Interviewer: The nanobody covers a patch of loops and strands on an NlpC/P60 domain-containing protein from Actinomycetes, a surface rich in serine and tyrosine.

The target is: MDFGHSGEASRVAARAPVSSAPVSGRAKVAVETALAQVGDAYIYGAEGPDSFDCSGLTSYAWSAAGVSLPRSSGDQAGVGTPVSASQLQPGDLVFYYDPISHVGMYIGNGQIVDAANPSAGVRATSLYSMPYSGAVRVG

The starting binder, our first baseline, is: QLQLVESGGGLVQAGGSMRLSCAASGSISNYADGWHRQAPGKQRELVAAIEDTFIDYDDSVKGRFTISRDNTKNTVYLQMNSLKVEDTAVYYCARIDLESVDPRNYWGQGTQVTVSS

Predicted complex (target, then binder):
């Protein structure tokens, strides 16, 4: 799989002066970026801007907020701070299956956005649509 | 340990109604409940989910199915109306601990629903 997508080059927003911005500000950018992709195609290994796999979408969206994420869903589960389902905030990464093989982004009101599979593409769906395995806060 | 037991499934004619129940024996303090179904040769899919702040339905069942729960009986229900042959599946209830950072999904054994034409 080719992980050398241009989105990885956008890791500059983790700098100290920008880190004084509210957490909700970065999360808001990530959520808005992910939602703008609803309707786009799912392609394995894709990282945007036109098509995505699950962790490609989350990486693309958080890159727009200045946060660099690892490429795979399994590795994304190891970054940031673990949060419980009752603590979810928009922008949090939500993981599915055991072992973890899927990731989406929480968007509030019991909903996630994810790049699901070739037939569904990028969609908004229920937080509980797949077997929930945990969540992390990255920004 | 929390255990979930489904009941109420069986054979029903298309257009008919059926209510599934899922009794929990044990407790956790803050949880979400869901009903999922698995038709032959297909993946298990969400039908409906409920927690204190929201209810959500799969598009294929909106307006026909209603999820509810009775906390005094520790039981979750799925009322299924206007049943279609496509609703034929094994139905599973699920419960998720909302307070754990390392959550466990609790599943029942499943109950068969068969809708005949």

How should I read the results?

Designer: Every structure and outcome here is computed, not measured. Numbering runs sequentially along each chain, without an antibody scheme.

Interviewer: The first round puts glutamine in place of Asp56 in CDR2, with tryptophan in place of Leu98 and alanine in place of Ser100 in CDR3. What happens?

Designer: Predicted affinity decreases sharply, and no reliable pose emerges. Leu98 lies against target Ala85 and Tyr128 while its backbone hydrogen-bonds to the target's Ser84–Ser86 loop. The other two hardly make contact, so tryptophan's bulk is a plausible but unproven cause.

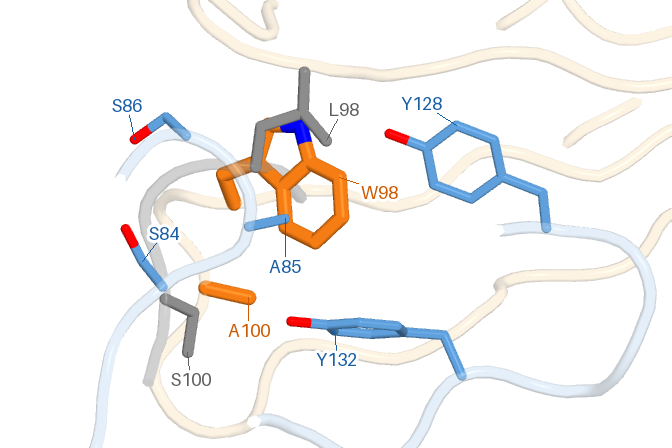
Tryptophan in place of Leu98 and alanine in place of Ser100, overlaid on the earlier pose near target Ala85 and Tyr128, with old side chains gray, new ones orange and target residues blue. Dashes in these pictures mark polar contacts in a single prediction; the text goes by what most predictions agree on, which may be fewer bonds.

Interviewer: And aspartate in place of Glu99, in CDR3?

Designer: The prediction is essentially level, so glutamate stays. Either acid hydrogen-bonds to target Ser86.

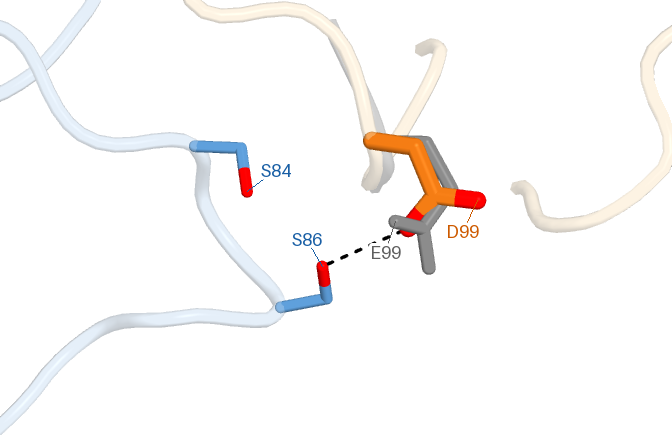
Aspartate in place of Glu99, beside target Ser84 and Ser86.

Interviewer: What about tryptophan in place of Ala32, in CDR1?

Designer: It comes out behind in the prediction. Alanine's methyl rests on target Tyr128, and the variant cannot be placed with confidence, perhaps because the large ring crowds that tyrosine.

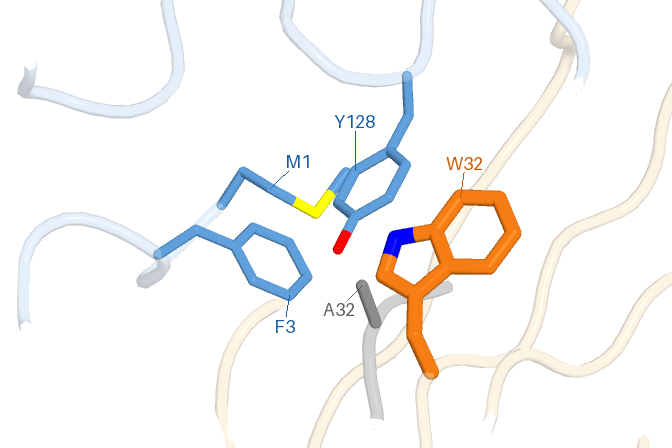
Tryptophan in place of Ala32, with target Met1, Phe3 and Tyr128.

Interviewer: And lysine in place of Ala32?

Designer: That is far inferior by the score, again without a dependable pose. Both length and charge may be hard to accommodate beside target Tyr128.

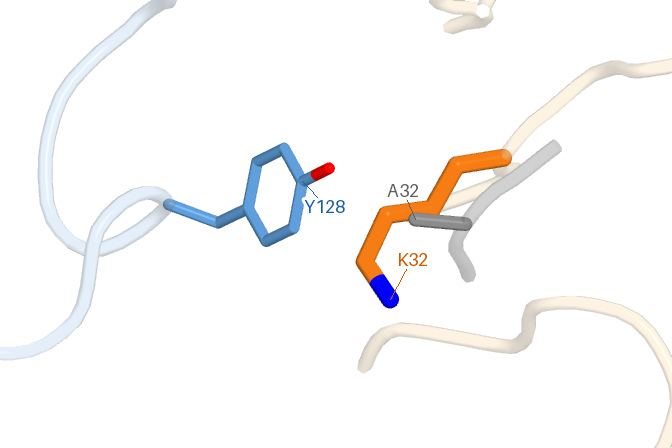
Lysine in place of Ala32, with target Tyr128.

Interviewer: How about serine in place of Glu51, glycine in place of Asp56 and lysine in place of Val101?

Designer: Predicted affinity decreases greatly, and the pose becomes uncertain. In the baseline, CDR2's Glu51 hydrogen-bonds to target Tyr128, and CDR3's Val101 covers target Pro82, Val83 and Ser84. Serine may fall short, and lysine may suit that largely nonpolar patch poorly, but their effects are not separated.

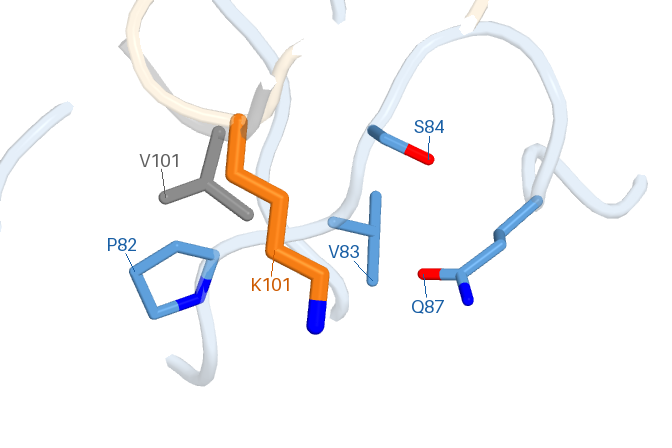
Lysine in place of Val101, near target Pro82, Val83 and Ser84.

Interviewer: What does histidine in place of Phe54 do in CDR2?

Designer: It roughly ties by the score, and the baseline stands. Phenylalanine leans on target Gly110 and Tyr128, whereas histidine only grazes target Asn109 in a shifted pose. That packing therefore seems dispensable.

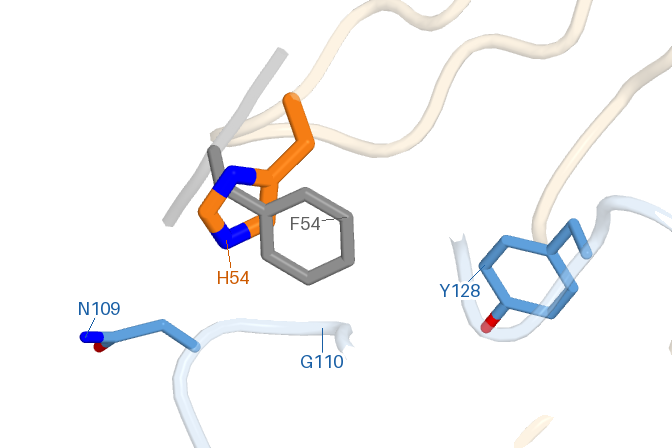
Histidine in place of Phe54, with target Asn109, Gly110 and Tyr128.

Interviewer: Next come phenylalanine in place of Asn30, leucine in place of Pro103 and aspartate in place of Asn105.

Designer: They come out far behind in the prediction, with no trustworthy pose. CDR1's Asn30 only brushes the target. In CDR3, however, Pro103 sits on target Tyr132, Ser133 and Gly134, and Asn105 hydrogen-bonds to that tyrosine's backbone. Leucine may be too bulky, or aspartate may lack a needed hydrogen-bond donor.

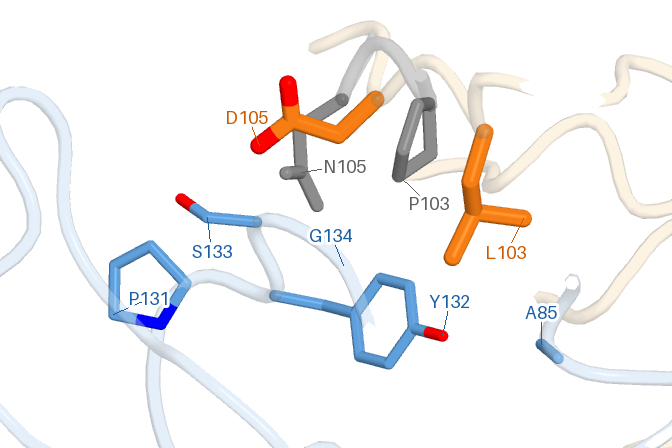
Leucine in place of Pro103 and aspartate in place of Asn105, overlaid on the earlier pose near target Tyr132, Ser133 and Gly134.

Interviewer: What about aspartate in place of Glu51, glycine in place of Pro103 and threonine in place of Asn105?

Designer: Predicted affinity increases, and all three enter the baseline. Asp51 keeps the hydrogen bond to target Tyr128, while Gly103 gives up most of proline's contact. Thr105 bonds to the backbone of target Tyr132 through both side chain and backbone. Removing the rigid proline may let CDR3 settle better, though this round cannot assign credit.

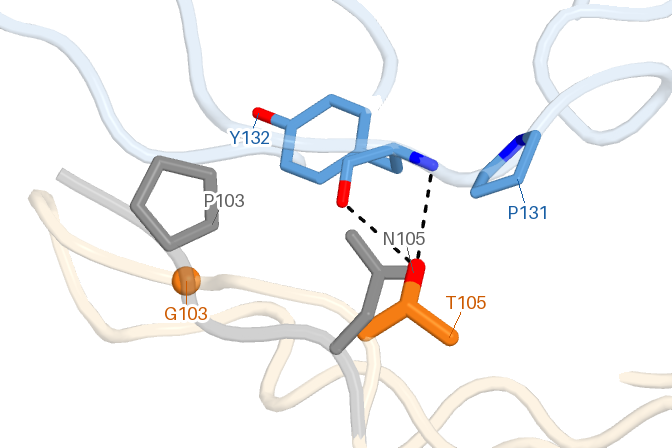
Glycine in place of Pro103 and threonine in place of Asn105, near target Pro131 and Tyr132, with the old binder overlaid on the new pose.

Interviewer: Within CDR2, what of glutamate in place of Ala49, threonine in place of Asp51 and tyrosine in place of Asp56?

Designer: The trio is much inferior by the score and has no convincing pose. Ala49 and Asp51 both meet target Tyr128, and Asp56 now hydrogen-bonds to target Ser126. Crowding the tyrosine with a charge or losing those bonds could explain it.

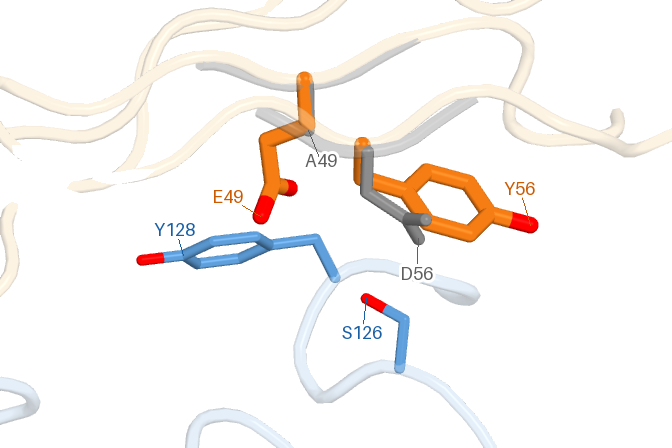
Tyrosine in place of Asp56 and glutamate in place of Ala49, overlaid on the earlier pose near target Ser126 and Tyr128.

Interviewer: And proline back in place of Gly103?

Designer: Predicted affinity decreases, so glycine stays. Proline regains its contacts with target Tyr132, Ser133 and Gly134, but the pose moves. This suggests that glycine itself helps, possibly through flexibility, despite touching less.

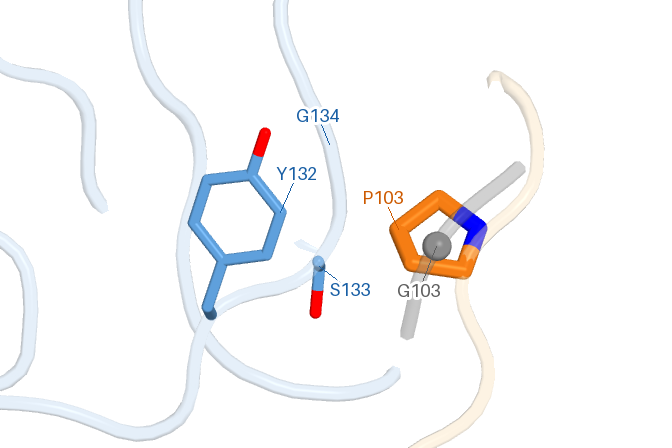
Proline in place of Gly103, beside target Tyr132, Ser133 and Gly134.

Interviewer: What follows from glycine in place of Phe54?

Designer: It comes out ahead in the prediction and is carried forward. By now Phe54 has no consistent contact, and glycine merely skims target Arg15. But the binder's Asp51 and Asp56 gain salt bridges to that arginine, and its Thr53 gains a hydrogen bond to it. Removing the ring probably opens access to these polar neighbours.

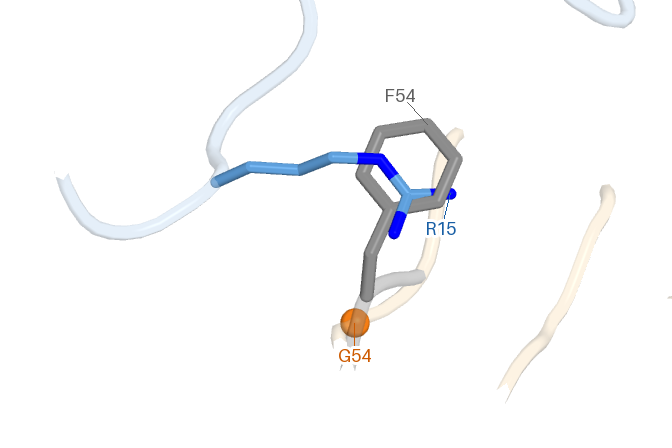
Glycine in place of Phe54, near target Arg15, with the old binder overlaid on the new pose.

Interviewer: And phenylalanine in place of Gly103?

Designer: Predicted affinity decreases steeply. The ring presses on target Ser133, Gly134 and Ala135, and the binder shifts. As with proline, added contact here seems to cost the overall fit.

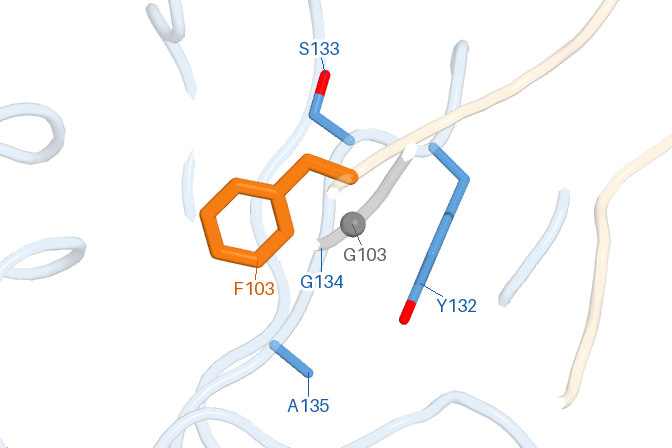
Phenylalanine in place of Gly103, with target Tyr132 through Ala135.

Interviewer: How does aspartate in place of Glu99 fare on this baseline?

Designer: This time it is superior by the score, and it is kept. The hydrogen bond to target Ser86 persists. Framework residues Gln43 and Leu46 gain contact with target Tyr97 and Tyr128 respectively, while the binder's Val101 loses target Pro82. The local contact does not explain why a previously neutral substitution now helps.

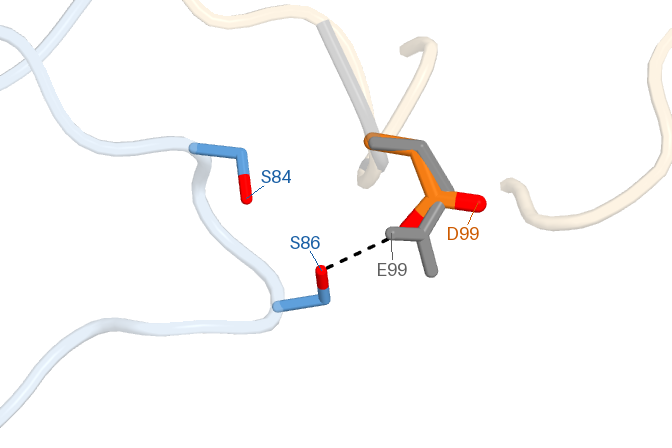
Aspartate in place of Glu99, near target Ser84 and Ser86.

Interviewer: Consider isoleucine in place of Ala32, serine in place of Val101 and arginine in place of Gly103.

Designer: Together they fall far behind in the prediction. Arginine hydrogen-bonds to the backbones of target Ala77 and Ser133, isoleucine touches target Arg15 and Tyr128, and serine meets target Pro82 and Val83. Yet the pose changes, and the binder's Ala49 and Asp51 lose their hold on target Tyr128, which may outweigh the gains.

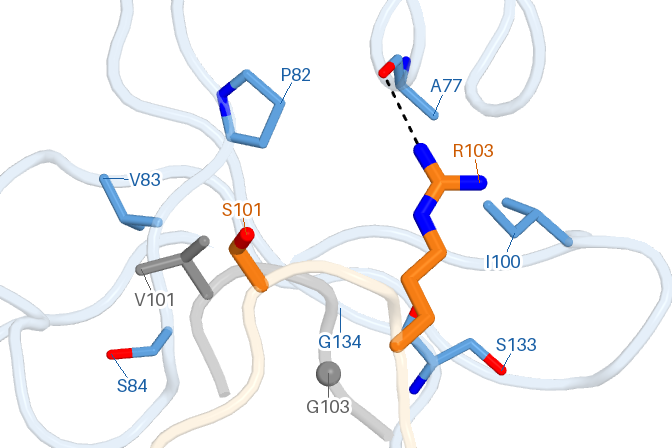
Arginine in place of Gly103 and serine in place of Val101, near target Ala77, Val83 and Ser133, with the old binder overlaid on the new pose.

Interviewer: What about tryptophan in place of Thr105?

Designer: By the score, it is greatly inferior. Tryptophan lies against target Tyr128, Pro131 and Tyr132 but forfeits threonine's hydrogen bond. The binder moves, its Asp51 and Ile96 lose packing against target Tyr128, and its Gln43 leaves target Tyr97. Extra surface apparently cannot repay those losses.

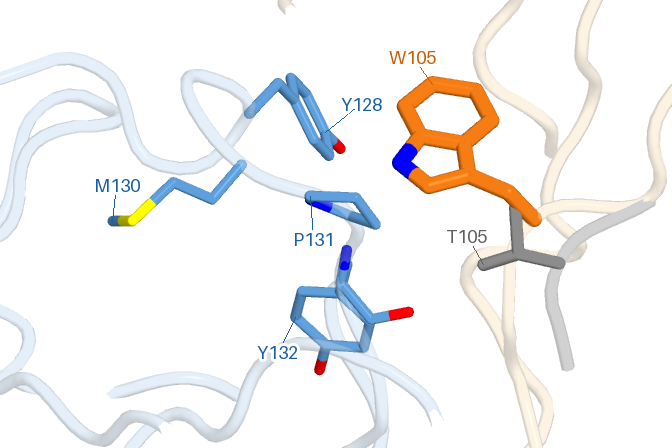
Tryptophan in place of Thr105, with target Tyr128, Pro131 and Tyr132.

Interviewer: And aspartate in place of Thr105?

Designer: Predicted affinity decreases sharply, leaving no reliable pose. Threonine and asparagine can both donate a hydrogen bond to the backbone of target Tyr132. Charged aspartate cannot, which is a likely reason.

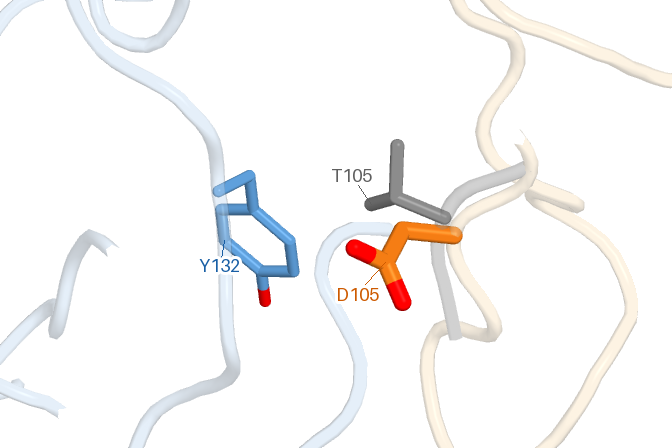
Aspartate in place of Thr105, overlaid on the earlier pose beside target Tyr132.

Interviewer: Which design is best overall?

Designer: The one carrying Asp51, Gly54, Asp99, Gly103 and Thr105. It comes out far ahead of the start in the prediction, with a confidently modelled interface.

Its sequence is: QLQLVESGGGLVQAGGSMRLSCAASGSISNYADGWHRQAPGKQRELVAAIDDTGIDYDDSVKGRFTISRDNTKNTVYLQMNSLKVEDTAVYYCARIDLDSVDGRTYWGQGTQVTVSS

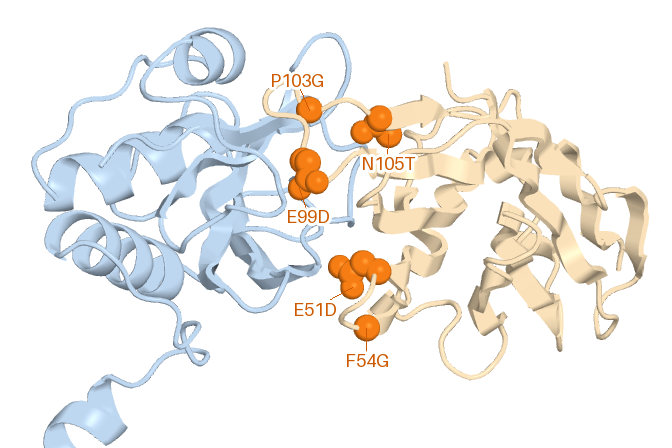
The final complex, with the target pale blue, the binder pale orange and side chains that differ from the start as orange spheres.

Interviewer: So what does this target want from a binder?

Designer: The predictions favor a close fit around target Tyr128, made from the binder's small Ala32 and Ala49, nonpolar Leu46 and Ile96, and a hydrogen-bonding acid at 51. Nearby, the binder's Asp56 bonds to target Ser126. CDR3 holds the target's Val83–Ser86 loop through Leu98's backbone, a short acid at 99 and a compact valine at 101, while a small donor such as threonine at 105 reaches the backbone of target Tyr132.

They also favor glycine at binder positions 54 and 103, where leaving room seems worth more than touching. They disfavor bulk at 32 and 103, an acid or large ring at 105, and new contacts gained at the expense of the fit around target Tyr128.